# Reading a nanobody interface on a YokE-like PH domain, swap by swap

The target is a YokE-like PH domain-containing protein from Microbispora, possibly just one domain of it, and the binder is a 122-residue nanobody.

Target sequence: MPLPSTVRERCRPFLDPDEVLHYLFPAYTQGANFIFAVTDRTITILHCGAFNRDRPKGVYARLPRATRIGPVNTNLDPVFRCNGMGYRVDDQYVSTILAADAEIAGAPVLPPDPEWET

Starting nanobody: QVQLQESGGGLVQAGGSLRLSCAVSGSMSGVFSMDWYRQAPGKQRELVASLDGDGDAEYADSVKGRFTITRDNAKNTVYLQMNSLKPEDTAVYYCHAIFHNPYIPGALDFYWGQGTQVTVSS

Folding the sequences together gives this model.
């Protein structure tokens, strides 16, 4: 499920040299392309080219590693909300997001938040 | 609230040129990108050109070398210069803007113009 090593190498300059990269996945919003880099310390969101979705241009946001990425809604194309914005993600990366969230220290193993049950 | 108003469309012969304009209401500070899309009859809307907040321009392969996206910050206007026009460039062209949300850090706001018709006769 990981992105190709060439994509990983293009992302590395935007991370601190001693950060350990655990997960990498592309995400999309209306007209903008991103790569989420989940490290031992951060979730770094990189913005990408409009036509070159696997080529990061710069850091869009850095979030604490404890930030929850999911839950992912999979009724149609998979979507999640993070940092105040909705993202689409390819099916193959849903498990990547779940794995990243499961690694958060002290994260509860609970049902989705209440807005999903109404 | 940002509003976008396109102008400059029309009928032109193949090989000709047009310049589209997109007037942006309010300041262009905080822009993430300014884009041009087009939609031909019976086809899906497609990205043609994108100009990000740092001035980096990208183009669809079908228009590279013929189209140029630029911005005039003093006039709050984005342009699409279209040269060497072909009949397959016939479409409604839409201005699209992405702005950083001024109230929610890390959020983006999305705006569409109403579109301007470009018709290239053979």
């Amino acid at each position: 499920m990981p992105l190709p090593s060439t994509v990983r190498e293009r992302c590395r300059p935007f991370l601190d040299p001693d950060e350990v990269l655990h997960y990498l996945f592309p995400a999309y919003t209306q007209g903008a392309n991103f790569i989420f880099a989940v490290t031992d310390r951060t979730i770094t969101i990189l913005h990408c080219g409009a036509f070159n979705r696997d080529r990061p241009k710069g850091v869009y946001a850095r979030l604490p590693r404890a930030t929850r990425i999911g839950p992912v809604n999979t009724n149609l194309d998979p979507v999640f909300r993070c940092n105040g914005m909705g993202y689409r993600v390819d099916d193959q990366y849903v498990s990547t997001i779940l794995a990243a969230d499961a690694e958060i220290a002290g994260a509860p193993v609970l049902p989705p938040d209440p807005e999903w049950e109404t | 609230q940002v509003q976008l108003q396109e102008s400059g469309g029309g009928l032109v012969q193949a090989g000709g040129s047009l310049r589209l304009s997109c007037a942006v209401s309010g300041s262009m500070s905080g822009v993430f990108s300014m884009d041009w899309y087009r939609q031909a009859p019976g086809k899906q809307r497609e990205l043609v050109a994108s100009l990000d907040g740092d001035g980096d321009a990208e183009y669809a392969d079908s228009v590279k070398g013929r189209f140029t996206i630029t911005r005039d910050n003093a006039k709050n206007t984005v342009y699409l210069q279209m040269n060497s026009l072909k009949p397959e460039d016939t479409a409604v062209y839409y201005c699209h803007a992405i702005f950083h949300n001024p109230y929610i850090p890390g959020a983006l706001d999305f705006y569409w113009g109403q579109g301007t018709q470009v018709t290239v006769s053979s």

In the starting design, the nanobody's F32, in CDR1, lies against target strand residues A32, F34, H47 and Y60. From CDR2, D52, D56 and E58 pair with the target's K57. E58 and framework residues L47 and A60 meet the target loop around F51, while CDR3 reaches T29, Q30, G31, Y60 and M85.

Every structure and outcome here comes from computer prediction, and none was measured at the bench. Residues are numbered sequentially along each chain, with no antibody numbering scheme. Swaps are always in the nanobody, and each design is built on and compared with the best design so far.

## Design 1: F32L

F32 rests its ring on the target's A32, F34, H47 and Y60. Leucine keeps the position hydrophobic but is smaller and not aromatic.

The design is predicted to bind far worse, and no reliable binding pose emerges. Leucine probably cannot replace the broad, flat face that phenylalanine offers its aromatic neighbors.

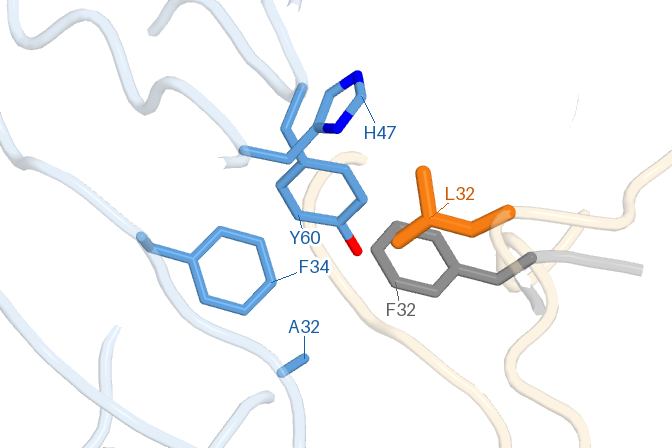
F32L beside target A32, F34, H47 and Y60, with the old side chain in gray, the new one in orange and target residues in blue. Only one of the repeated predictions is pictured each time, with dashes for its possible hydrogen bonds; some don't hold up in repeat predictions, and the text doesn't count them.

## Design 2: E58T

E58, in CDR2, lies along the target's G49, A50 and F51. It hydrogen-bonds to the backbone of A50 and F51 and forms a salt bridge with K57.

With threonine here, the design ranks far worse and its placement becomes uncertain. A short, neutral side chain likely cannot reach the loop backbone, and it has no charge to offer the lysine.

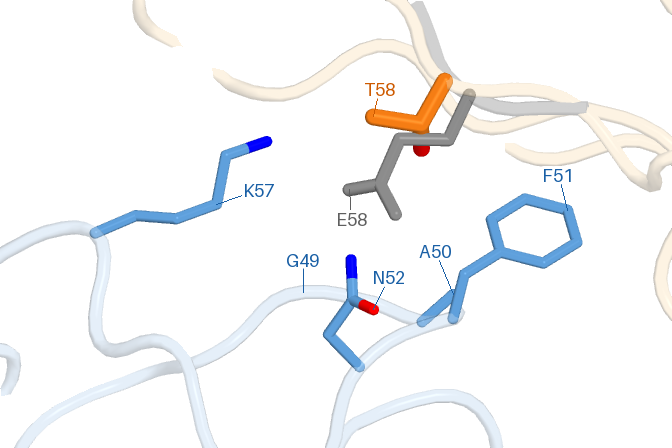
E58T with target G49, A50, F51, N52 and K57.

## Design 3: F110H

F110, in CDR3, leans on the target's T29 and Q30. Histidine offers a smaller, more polar ring.

This one underperforms badly in silico, with no trustworthy pose. A ring alone appears insufficient, and phenylalanine's larger nonpolar surface may be what matters.

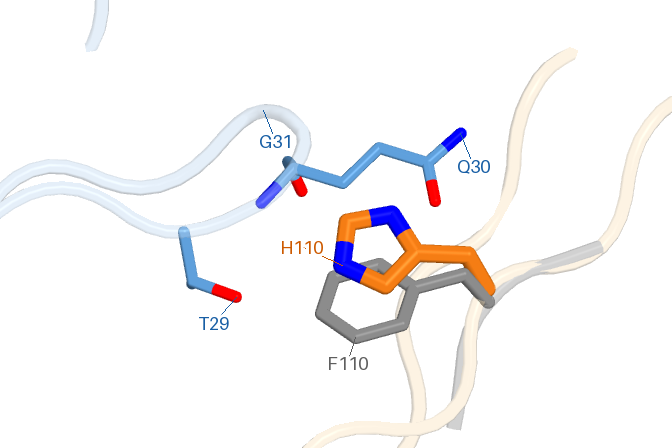
F110H overlaid on the earlier design's pose, near target T29, Q30 and G31.

## Design 4: D35G and D56G

Two aspartates become glycines. D35, in CDR1, has no consistent target contact, while D56, in CDR2, sits against the target's K57 in a salt bridge.

The pair ranks worse. Neither glycine holds a contact, and the nanobody's F32 loses touch with target A32. The missing charge pair or a more flexible backbone could be responsible, but the two swaps cannot be separated here.

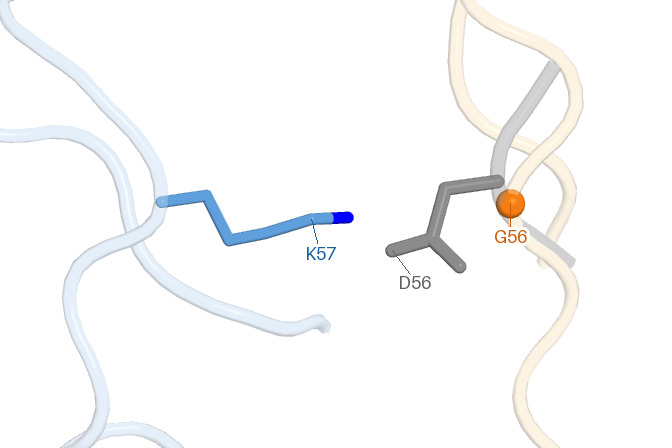
D56G with target K57.

## Design 5: Y59F

Y59, in CDR2, only grazes the target's F51. The swap removes its hydroxyl.

Predicted binding is essentially unchanged, and the swap is not kept. Phenylalanine brushes F51 just as lightly, suggesting that the hydroxyl adds little.

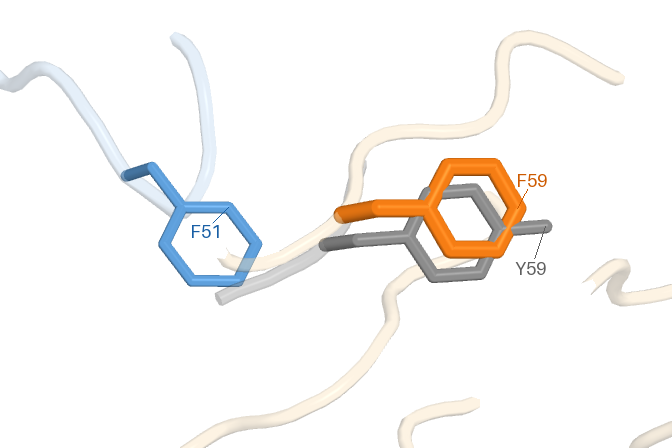
Y59F with target F51.

## Design 6: D52Y and Y59I

D52, in CDR2, forms a salt bridge with the target's K57 and becomes a bulky, neutral tyrosine. Y59, at the fringe of target F51, becomes isoleucine.

Together they are predicted to bind much worse, leaving no dependable pose. Losing the charge pair is a plausible cause, though removing the ring at 59 may also hurt.

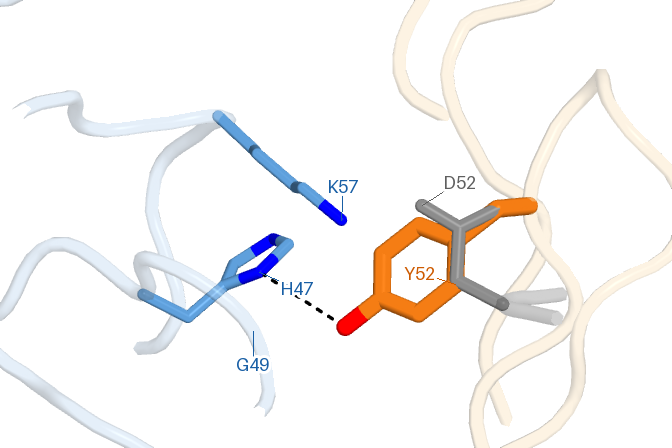
D52Y with target H47, G49 and K57.

## Design 7: G106L and L108R

Both swaps are in CDR3. The backbone of G106 hydrogen-bonds to the target's Y60, and L108 nestles against Y60 and M85.

The design ranks far worse, and the prediction cannot settle on a pose. Arginine brings a charge to a largely nonpolar patch, which could be costly, but leucine at 106 may share the blame.

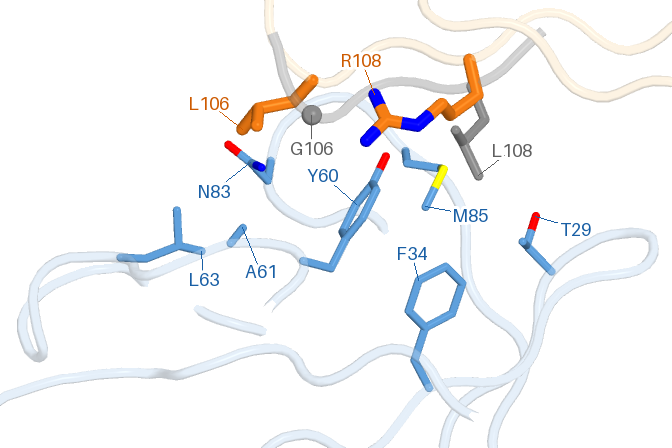
G106L and L108R overlaid on the earlier design's pose, near target F34, Y60, A61, N83 and M85.

## Design 8: F32Q

Polar glutamine replaces the CDR1 ring that sits among the target's A32, F34, H47 and Y60.

Predicted binding falls sharply, with no convincing pose. Leucine and glutamine differ in polarity yet both fare poorly, which points to the ring they both lack.

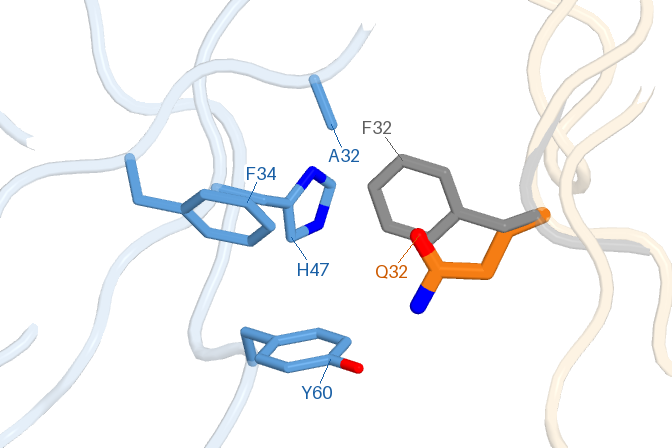
F32Q overlaid on the earlier design's pose, near target A32, F34, H47 and Y60.

## Design 9: A107F

A107, in CDR3, makes only glancing contact with the target's Y60, N83, G84 and M85. Phenylalanine adds considerable bulk.

The design ranks about level, so the starting sequence stays. F107 rests on target G84, and the nanobody's H100 now meets Y60. There seems to be room for a ring, but the extra contact brings no clear gain.

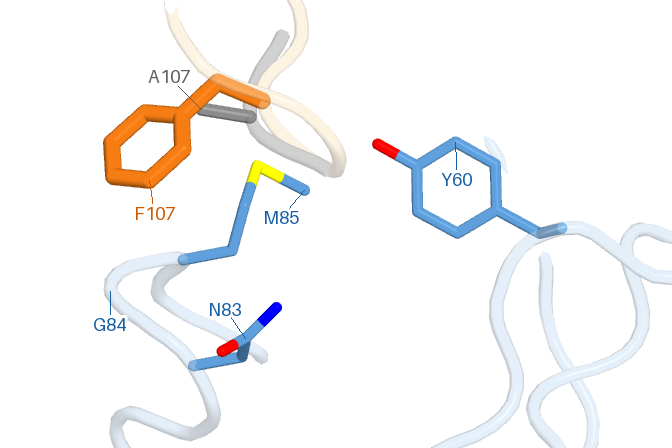
A107F with target Y60, N83, G84 and M85.

## Design 10: F32L and L108F

Two positions trade side chains. F32 touches the target's A32, F34, H47 and Y60, while L108 touches Y60 and M85.

The exchange underperforms by a wide margin in silico and yields no reliable pose. F32L did the same alone, so we learn only that a ring at 108 does not make up for it.

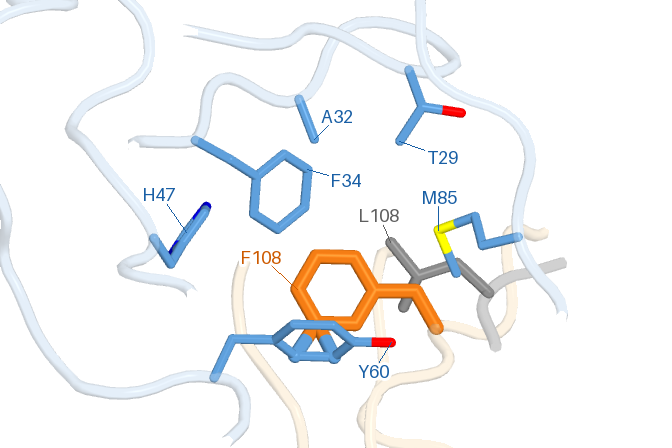
L108F with target T29, A32, F34, H47, Y60 and M85.

## Design 11: N101S and A107S

Two CDR3 residues become serine. N101 has no lasting target contact, and A107 skims the target's Y60, N83, G84 and M85.

This design is predicted to bind better and becomes the best design so far, with both serines carried forward. S107 hydrogen-bonds to the backbone of target G84 and packs against M85, while S101 makes no regular contact. A small hydroxyl that can meet exposed loop backbone is an appealing explanation, although an indirect effect of N101S remains possible.

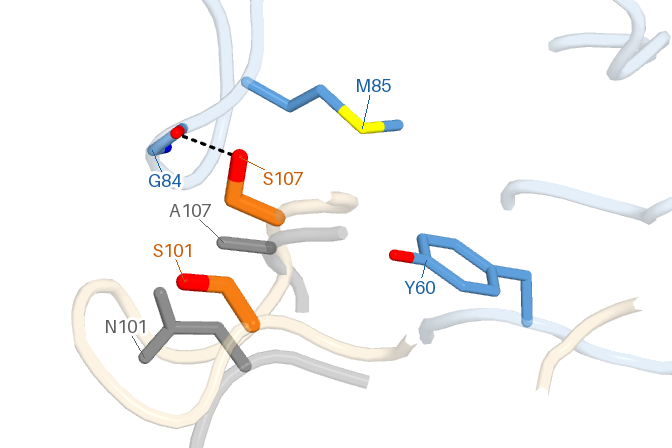
A107S and N101S, with target Y60, G84 and M85.

## Design 12: S107F and L108T

S107 bonds to the target's G84 backbone and touches M85. Its neighbor L108 lies on Y60 and M85.

The double swap ranks far worse, without a credible pose. Phenylalanine at 107 was tolerated in design 9, so suspicion falls on the shorter, more polar threonine at 108. Losing the serine's hydrogen bond may add to the cost.

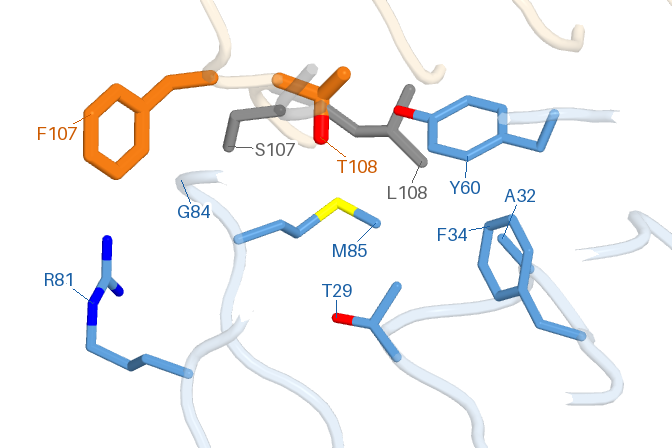
S107F and L108T overlaid on the earlier design's pose, near target F34, Y60, G84 and M85.

## Design 13: F32V and H96S

Valine replaces F32 against the target's A32, F34, H47 and Y60. Serine replaces H96, a CDR3 residue that just reaches target Q30.

The result is much worse predicted binding and an unresolved pose. That fits the earlier losses of the ring at 32, though the share due to H96S is unknown.

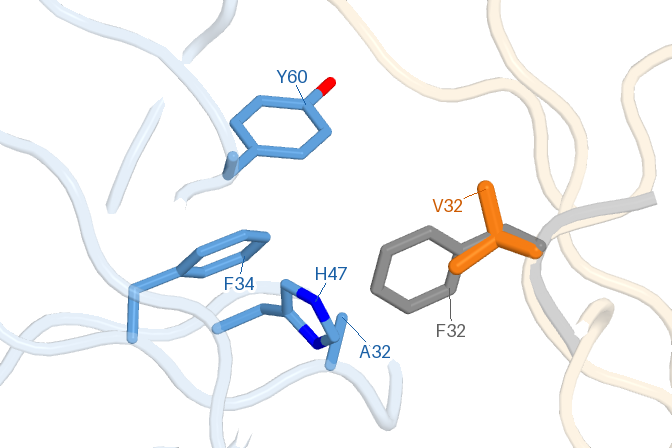
F32V overlaid on the earlier design's pose, near target A32, F34, H47 and Y60.

## Design 14: G106H

G106 holds the target's Y60 through a backbone hydrogen bond. Histidine adds a polar ring where there was no side chain.

The design outperforms the best design so far in silico and takes its place. H106 keeps the backbone bond, also hydrogen-bonds to Y60's backbone, and packs against Y60 and A61. Nearby, S107 gains a bond to the target's N83 backbone, L108 reaches F34 and F110 reaches M85. Histidine's ability to both pack and hydrogen-bond seems to seat this stretch of CDR3 more snugly.

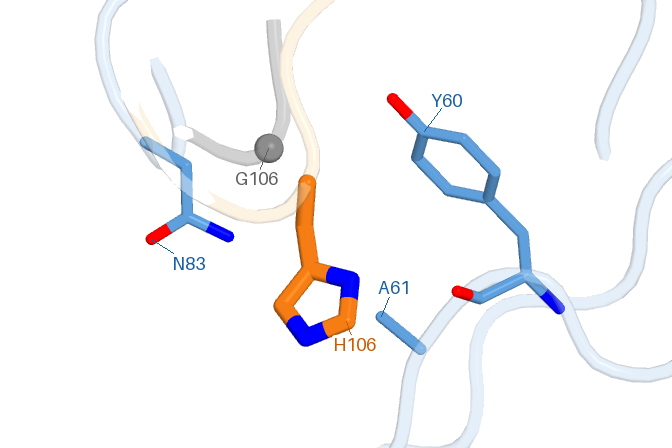
G106H with target Y60, A61 and N83.

## Design 15: M28F

M28, in CDR1, has no persistent contact with the target. The swap trades its flexible chain for a ring.

The ranking hardly moves, and methionine stays. F28 does not engage the target either, which probably explains the indifference.

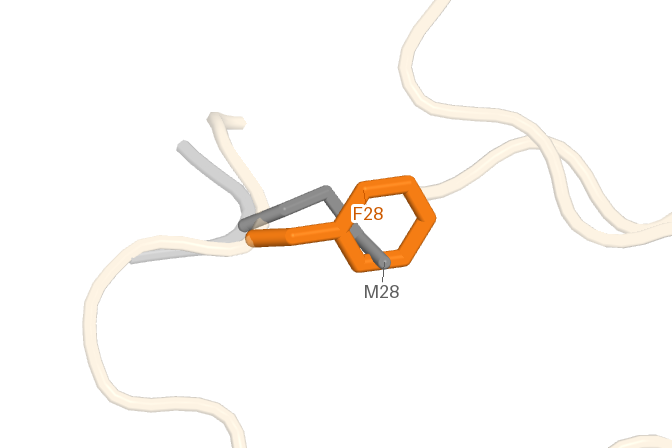
M28F, with no target residue close enough to be drawn.

## Design 16: D56S

In the best design so far, D56 in CDR2 only brushes the target's K57. Serine removes its charge.

Predicted binding holds about steady, and the swap is not adopted. S56 has no stable contact, while H106 picks up target N83. This aspartate looks dispensable here, perhaps because D52 and E58 already partner the lysine.

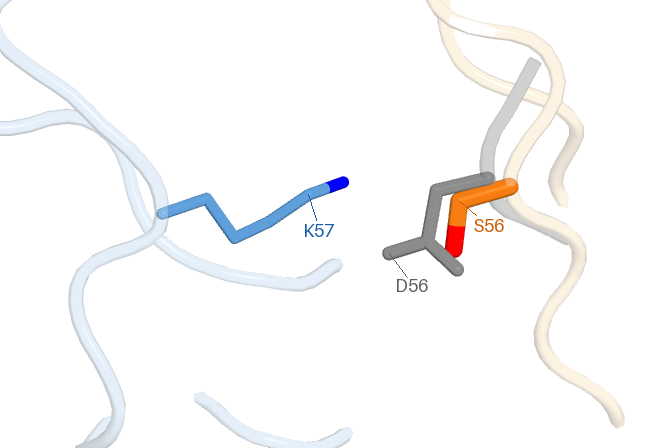
D56S with target K57.

## Design 17: E58M

E58 still packs along the target's G49, A50 and F51, bonds to that loop's backbone and pairs with K57. By now it also hydrogen-bonds to N52. Methionine is similar in length but nonpolar.

The design ranks worse and is set aside. M58 still lies against G49 and F51, but the hydrogen bonds and salt bridge vanish. The nanobody's F32 and L108 both lose target F34, although H96 gains Q30. Taken with E58T, this suggests that length preserves some packing, while the full interaction needs the carboxylate.

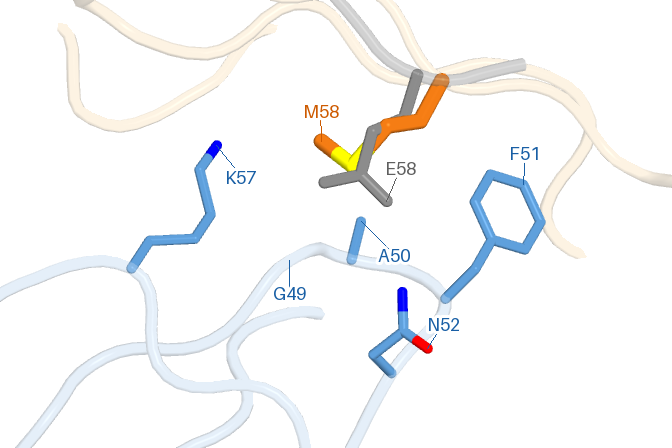
E58M with target G49, A50, F51, N52 and K57.

## What this target wants

The best design overall is design 14, carrying N101S, G106H and A107S. It ranks far better than the start, and its interface is predicted with confidence.

Final nanobody: QVQLQESGGGLVQAGGSLRLSCAVSGSMSGVFSMDWYRQAPGKQRELVASLDGDGDAEYADSVKGRFTITRDNAKNTVYLQMNSLKPEDTAVYYCHAIFHSPYIPHSLDFYWGQGTQVTVSS

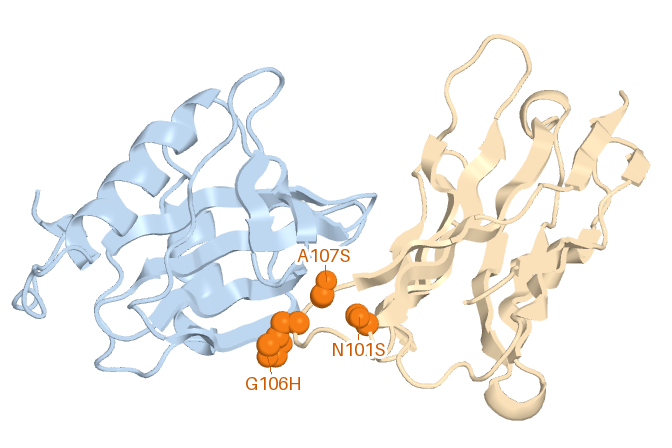
The whole final complex, with the target in pale blue, the nanobody in pale orange and the side chains that differ from the start as orange spheres.

The predictions favor a hydrophobic, aromatic core. That means phenylalanine at nanobody position 32, against the target's A32, F34, H47 and Y60, and another at 110, against T29, Q30 and M85. Leucine at 108 fits against F34, Y60 and M85, though it was only ever changed alongside other swaps.

Around that core, they favor well-placed polar groups. Glutamate at 58 ties the target's A50–N52 loop to K57, and aspartate at 52 also pairs with that lysine. Histidine at 106 grips the strand at Y60 and A61, and serine at 107 appears to suit the loop backbone at N83 and G84. The nanobody's L47 and A60 flank target F51, and I98 covers G31, but none of these was varied.

The predictions argue against giving up the ring at 32, making 110 more polar or removing the charge at 58. More tentatively, they discourage polar side chains at 108 and a bulky, neutral one at 52. Peripheral swaps such as M28F, D56S and Y59F are expected to make little difference to binding.